RelE is the toxin of a bacterial addiction module, or toxin–antitoxin pair. The site considered here is a mostly helical surface, with an acidic patch beside aromatic and aliphatic side chains.

The target sequence, which may be a single domain, is: MTNDTIKTVIWVNSAKEELLEFPEDVIDEIGYILYRVQINQNHPKIKPLKGFNGVFEIRSNYQTDTYRTIYAIKIDDTVYVLHAFKEKSPKGIKTPQQTIDLIQQRLQIAIQISQTRQS

The starting binder is a nanobody: EVQLVESGGGLVQPGGSLTLSCAASGFTFSSYGMAWYRQAPGKKRELVAYIRKSGTTYYMDSVKGRFTISRDNAKNSVYLQMNSLRAEDTAVYYCAKAAETPFLLDEGDMDYWGQGTLVTVSS

Computed backbone of the complex, before any changes:
Amino acid sequence: MTNDTIKTVIWVNSAKEELLEFPEDVIDEIGYILYRVQINQNHPKIKPLKGFNGVFEIRSNYQTDTYRTIYAIKIDDTVYVLHAFKEKSPKGIKTPQQTIDLIQQRLQIAIQISQTRQS
Amino acid sequence: EVQLVESGGGLVQPGGSLTLSCAASGFTFSSYGMAWYRQAPGKKRELVAYIRKSGTTYYMDSVKGRFTISRDNAKNSVYLQMNSLRAEDTAVYYCAKAAETPFLLDEGDMDYWGQGTLVTVSS
Repeated sequence: MTNDTIKTVIWVNSAKEELLEFPEDVIDEIGYILYRVQINQNHPKIKPLKGFNGVFEIRSNYQTDTYRTIYAIKIDDTVYVLHAFKEKSPKGIKTPQQTIDLIQQRLQIAIQISQTRQS
Repeated sequence: EVQLVESGGGLVQPGGSLTLSCAASGFTFSSYGMAWYRQAPGKKRELVAYIRKSGTTYYMDSVKGRFTISRDNAKNSVYLQMNSLRAEDTAVYYCAKAAETPFLLDEGDMDYWGQGTLVTVSS
């Protein structure tokens, strides 16, 4: 039986510190959902991030705010947490370009980390 | 010194019920999340259920609807009510204390563990 494998998590740049600034209820929910990702289980609050391949987001609602955590899982067998942030726009149907650029930058860092570990 | 002592394990038939208890000491119990993990023979330890200091609960899909985690801060205790038990629930069950700050539910983020209590579900 091979169902006991747990993927590791790598926090890219300040991603862990960003997540830990969220309300405790949000941190706990995201931690639970990330654990499910580590064991290859799904969750309704996971969605693909538009414009990326193999990059996903977790949306956690708390009071009137939405908190987003962005991760990549198709680089290798590791979960790379790229960015965590509170959504600032009430109209938030689009991720701001500055945020997209940061995610892309950190995705490239995750790819470099993976290549170093493969060498 | 932090201590977590599990009890309530035993042999039970499929469809039966058990209640596990974990008595905690050596820390401010009400300030920390608590978890139950289990480890079947030859497998890695896996999360079963987590309860936050506020009382909010999370369950893995394999146990959701059958198991209930609860806490009693006055008794420094956490419980796992297990109903409708199945053979695949056979494992050593461990009580675990979350680290001081809010954190993820990765096994490595639990800072203290009990000795475990064996649950065997068998005809």

Numbering runs sequentially along each chain, without an antibody scheme. Nothing here is measured: structures and binding effects alike are computational predictions.

At the start, the binder's CDR2 loop faces target Glu24, Asp25, Asp28, Glu29 and Tyr32. CDR3 covers more hydrophobic ground, including target Trp11, Ile27 and Leu34, while the framework meets target Tyr35 and Arg36. Every replacement is made in the binder, on the running best.

The first design combines Arg52 to Tyr, Tyr58 to Asp, Tyr59 to Leu and Pro102 to Arg, and is expected to reduce affinity. Its pose is uncertain. Arg52 previously formed salt bridges with target Asp25 and Asp28, and Tyr58 lay against target Asp28, Glu29 and Tyr32. Removing a positive charge and adding a negative one there plausibly hurts, though no replacement is isolated.

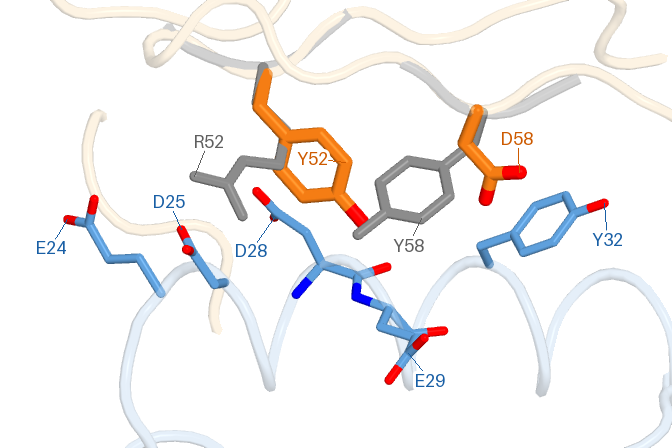
Arg52 to Tyr and Tyr58 to Asp are overlaid on the earlier pose, with old side chains gray, new ones orange, and target Glu24, Asp25, Asp28, Glu29 and Tyr32 blue. Each close-up shows one of several predicted models, with close polar atoms joined by dashes; the text counts only contacts that most of the models share.

Lys53 to Thr, in CDR2, is inferior to the start by the score. The lysine pairs with target Glu24, and losing that salt bridge may be the cost, but the variant cannot be placed reliably.

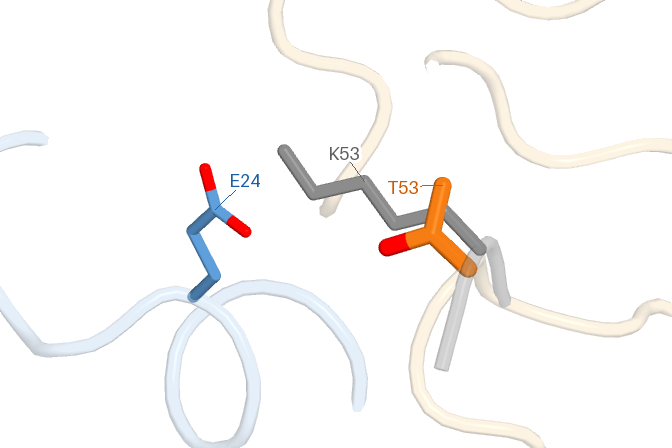
Lys53 to Thr is overlaid on the earlier pose beside target Glu24.

Tyr59 to Asn leaves predicted affinity about the same. This CDR2 position loses its backbone hydrogen bond to target Tyr32, which suggests the bond is dispensable here. The start remains the running best.

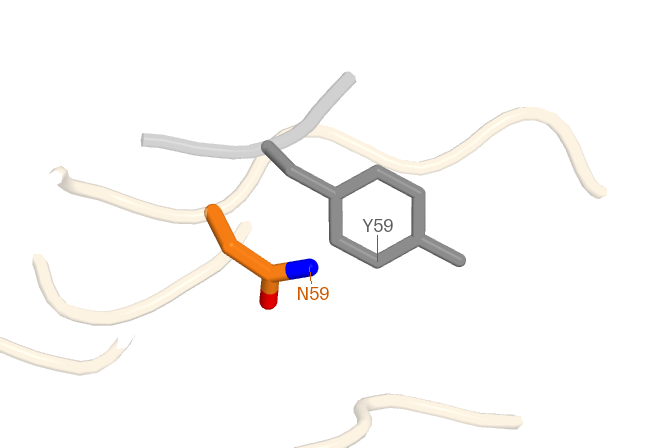
Tyr59 to Asn is shown with no target residue close enough to draw.

In CDR3, Leu104 to Gly is expected to reduce affinity. Leucine rests against target Trp11 and Leu34, whereas glycine has no side chain to bury. Lost packing is a reasonable inference, although no dependable pose emerges.

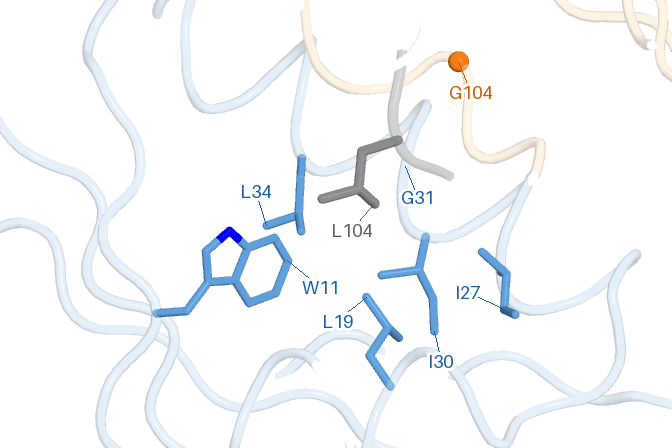
Leu104 to Gly is overlaid on the earlier pose near target Trp11, Ile27, Gly31 and Leu34.

Arg52 to His scores about level with the start and is not kept. Histidine still touches target Asp25 and Asp28, with hydrogen bonds apparently standing in for the salt bridges.

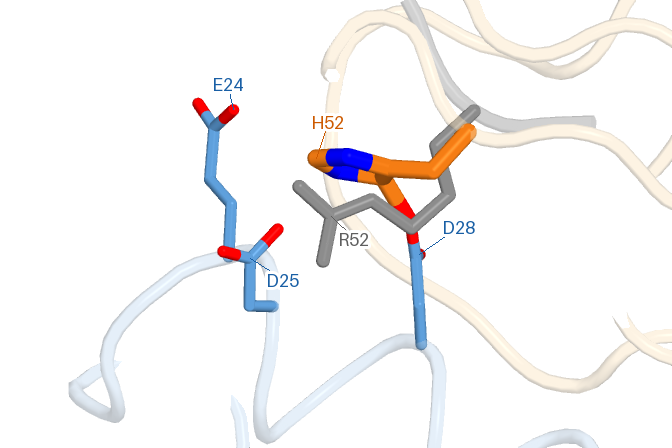
Arg52 to His appears with target Glu24, Asp25 and Asp28.

Phe103 to Ile, in CDR3, is expected to enhance affinity. Phenylalanine only grazes target Ile27 and Asp28, but isoleucine settles among target Trp11, Lys16, Leu19, Leu20 and Ile27. The smaller, branched side chain seems to fit a hydrophobic pocket that the ring does not enter. This design becomes the running best.

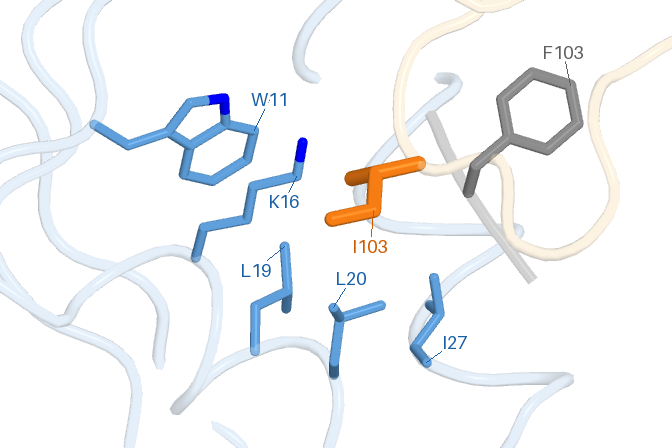
Phe103 to Ile is shown with target Trp11, Lys16, Leu19, Leu20 and Ile27.

Ile103 to Trp is far inferior by the score. The well-seated isoleucine gives way to a model with no trustworthy pose. Taken with phenylalanine, this suggests that the pocket accommodates bulky aromatics poorly, and Ile103 stays.

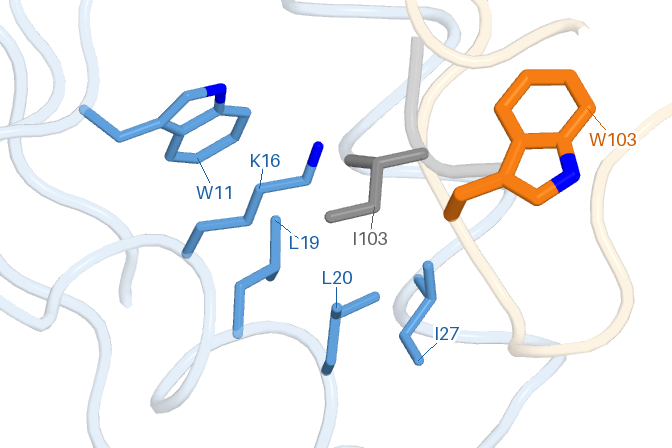
Ile103 to Trp is shown with target Trp11, Lys16, Leu19, Leu20 and Ile27.

With Tyr58 to Trp, expected affinity hardly moves. Either ring leans on target Tyr32, so the larger one finds no new partner, and tyrosine is retained.

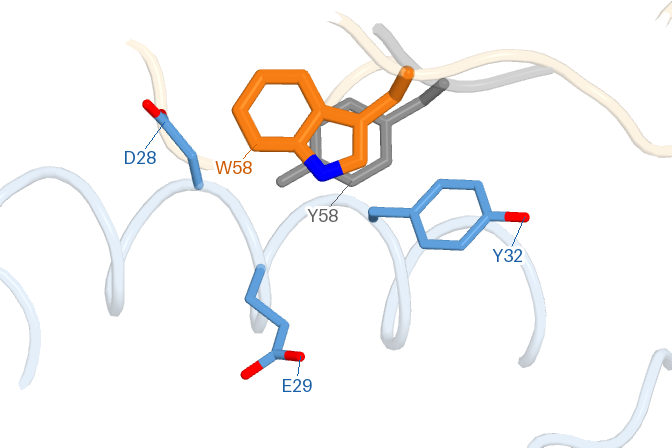
Tyr58 to Trp appears beside target Asp28, Glu29 and Tyr32.

Arg52 to Lys roughly ties with the running best and is set aside. Lysine keeps the contact with target Asp28 but loses the salt bridge, implying that this ion pair contributes little.

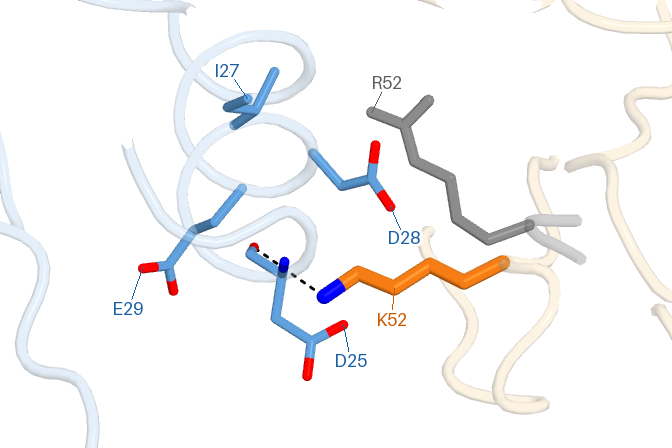
Arg52 to Lys appears with target Asp25, Ile27, Asp28 and Glu29.

Leu104 to Gly, now alongside Ile103, is inferior by the score. Leucine's packing against target Val9, Trp11 and Leu34 dwindles to a brush with target Trp11 and Gln38, and the binder shifts. New hydrogen bonds form elsewhere, but framework Leu47 and Met60 lose interactions with target Tyr35. The leucine may help hold this pose.

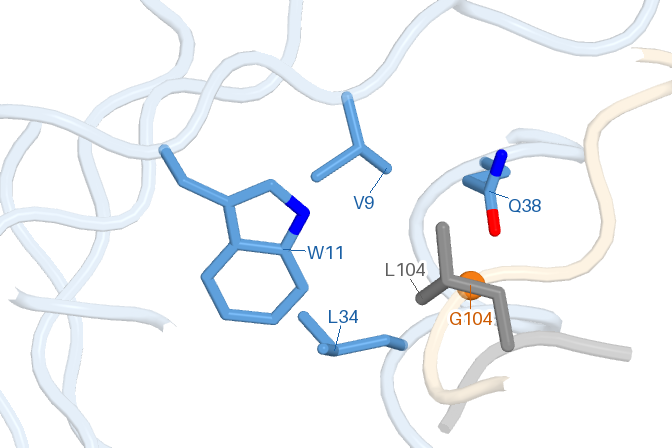
Leu104 to Gly is shown with target Val9, Trp11, Leu34 and Gln38.

Leu105 to Met is superior by the score and is carried forward. This CDR3 position keeps its contacts with target Tyr32 and Tyr35 and adds target Gly31. Flexible, unbranched methionine may follow the helix more closely where that glycine leaves room.

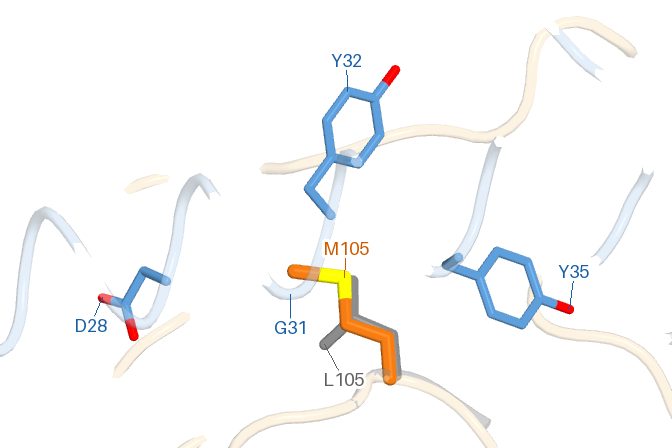
Leu105 to Met appears with target Asp28, Gly31, Tyr32 and Tyr35.

Together, Arg52 to Thr and Leu104 to Gly are expected to enhance affinity, giving a new running best. Thr52 touches target Asp28 without a salt bridge, and binder Ser54 gains a hydrogen bond to target Asp25. Gly104 gives up leucine's packing and only skims target Gly31. Since glycine alone scored worse in earlier backgrounds, its effect may depend on Thr52 or Met105, or be outweighed. The contacts do not settle this.

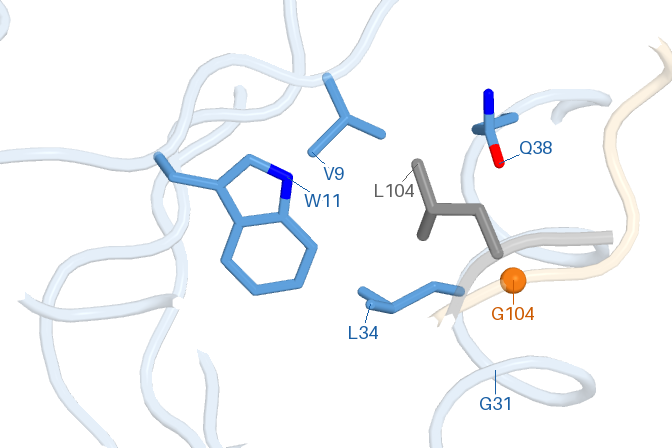
Leu104 to Gly is shown with target Val9, Trp11, Gly31, Leu34 and Gln38.

A design with Thr52 to Arg, Ala98 to Pro, Gly104 to Leu and Met105 to Leu is expected to reduce affinity sharply. The salt bridge to target Asp28 and the Leu104 packing return, while binder Ser54 loses its bond to target Asp25. This undoes two favorable steps and adds a proline that makes no lasting target contact but could distort CDR3. Their shares of the loss cannot be separated.

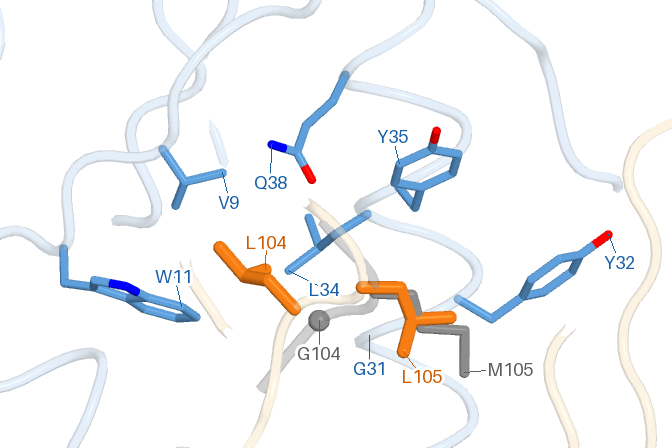
Met105 to Leu and Gly104 to Leu appear with target Val9, Trp11, Tyr32, Leu34 and Tyr35.

Combining Lys53 to Thr, Thr101 to Gly, Pro102 to Ala and Asp106 to Ala is superior by the score, and all four are kept. Thr53 hydrogen-bonds to target Glu24 in place of the salt bridge. Ala106 trades a hydrogen bond to target Gln38 for packing on target Tyr35, while positions 101 and 102 make little contact before or after. Shedding an acid near an acidic target, or altering loop flexibility, may help, but no single replacement earns the credit.

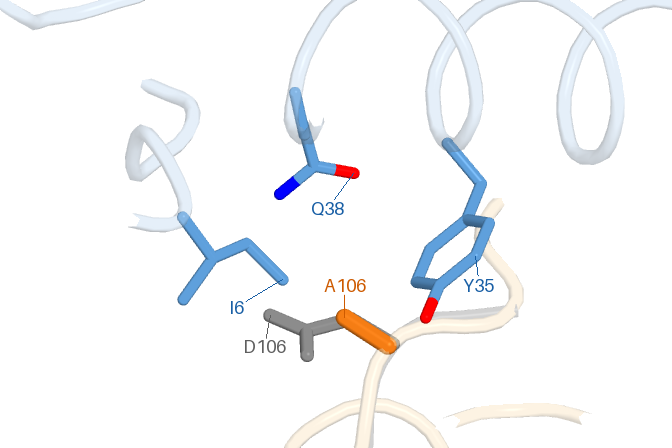
Asp106 to Ala is shown with target Ile6, Tyr35 and Gln38.

Tyr58 to Arg with Met105 to Tyr is far inferior by the score. Arg58 still meets target Tyr32 but loses target Glu29, despite their opposite charges. Tyr105 touches the same target tyrosines as methionine, yet binder Leu47 and Tyr59 lose their backbone hydrogen bonds to them. The ring may wedge the surfaces apart, though either replacement could be responsible.

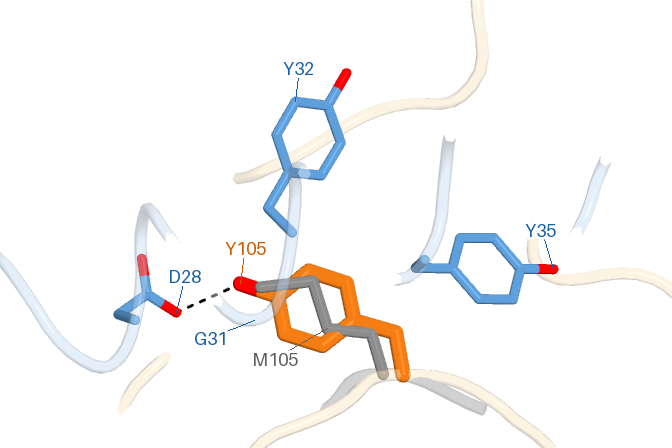
Met105 to Tyr appears with target Asp28, Gly31, Tyr32 and Tyr35.

Met110 to Phe makes no appreciable difference to predicted affinity. Neither side chain at this CDR3 position engages the target steadily, and methionine stays.

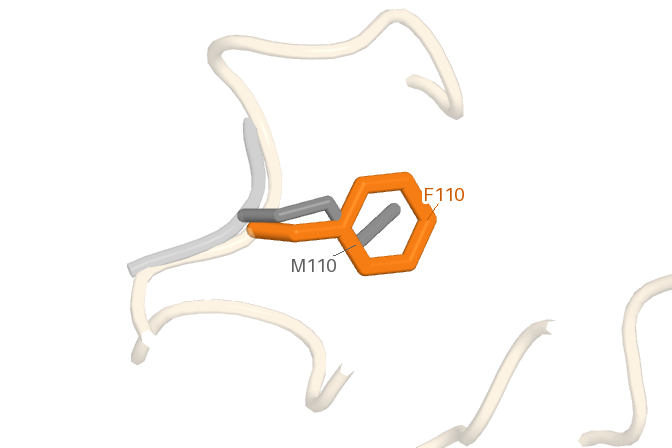
Met110 to Phe is shown with no target residue within drawing range.

Glu100 to Pro is essentially neutral by the score and is not adopted. Neither residue holds a target contact, and a gained contact between framework Lys44 and target Asp4 brings no evident benefit.

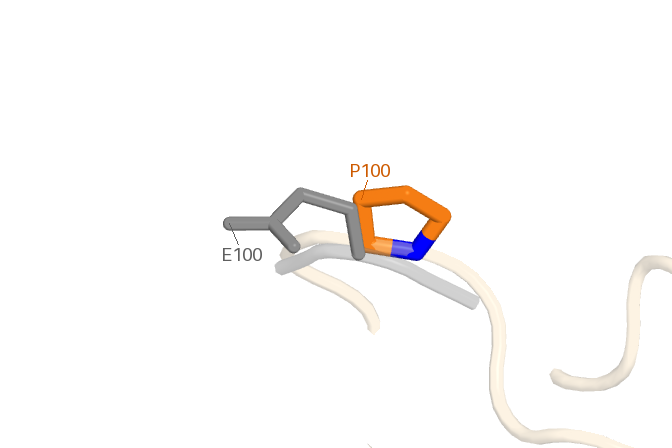
Glu100 to Pro is shown with no target residue near enough to include.

Thr52 to Ser, Ser54 to His, Tyr59 to Leu and Met105 to Trp are together expected to reduce affinity greatly. Ser52 and Leu59 scarcely reach target Asp28 and Tyr32, respectively, and position 54 switches its hydrogen bond from target Asp25 to Glu24. Trp105 spreads over target Asp28, Gly31, Tyr32 and Tyr35, but binder Ala106 loses that last tyrosine. Crowding in CDR3 and a looser CDR2 are both possible causes.

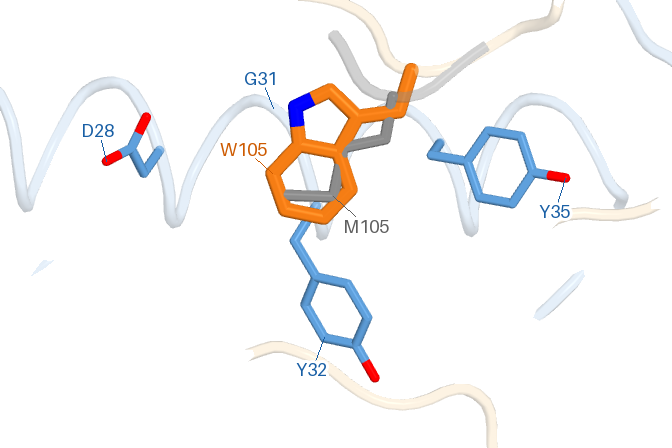
Met105 to Trp appears with target Asp28, Gly31, Tyr32 and Tyr35.

The overall best design carries Thr52, Thr53, Gly101, Ala102, Ile103, Gly104, Met105 and Ala106. It is far superior to the start by the score, and its interface is predicted with confidence.

Its sequence is: EVQLVESGGGLVQPGGSLTLSCAASGFTFSSYGMAWYRQAPGKKRELVAYITTSGTTYYMDSVKGRFTISRDNAKNSVYLQMNSLRAEDTAVYYCAKAAEGAIGMAEGDMDYWGQGTLVTVSS

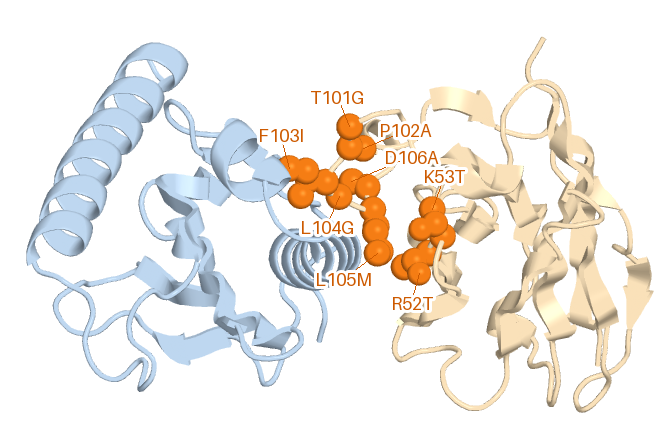
The final complex shows the target in pale blue and the binder in pale orange, with side chains that differ from the start as orange spheres.

For this target, the predictions favor a compact aliphatic side chain at binder position 103, where isoleucine fills the pocket around target Trp11, Leu19 and Ile27, and a flexible methionine at 105 against target Tyr32 and Tyr35. These two gains are each isolated by a single replacement. Binder Leu47, Met60, Ala106 and an aromatic residue at 58 complete the packing on those tyrosines, and binder Asp61 pairs with target Arg36. Opposite target Glu24, Asp25 and Asp28, small hydroxyl-bearing residues at binder positions 52 to 54 serve without salt bridges.

The predictions disfavor large aromatics at 103 and, less certainly, aromatics at 105 or charges at 58, which appear only in combinations. They also disfavor Thr53 or Gly104 introduced alone, as each enters the best design only in company with other replacements.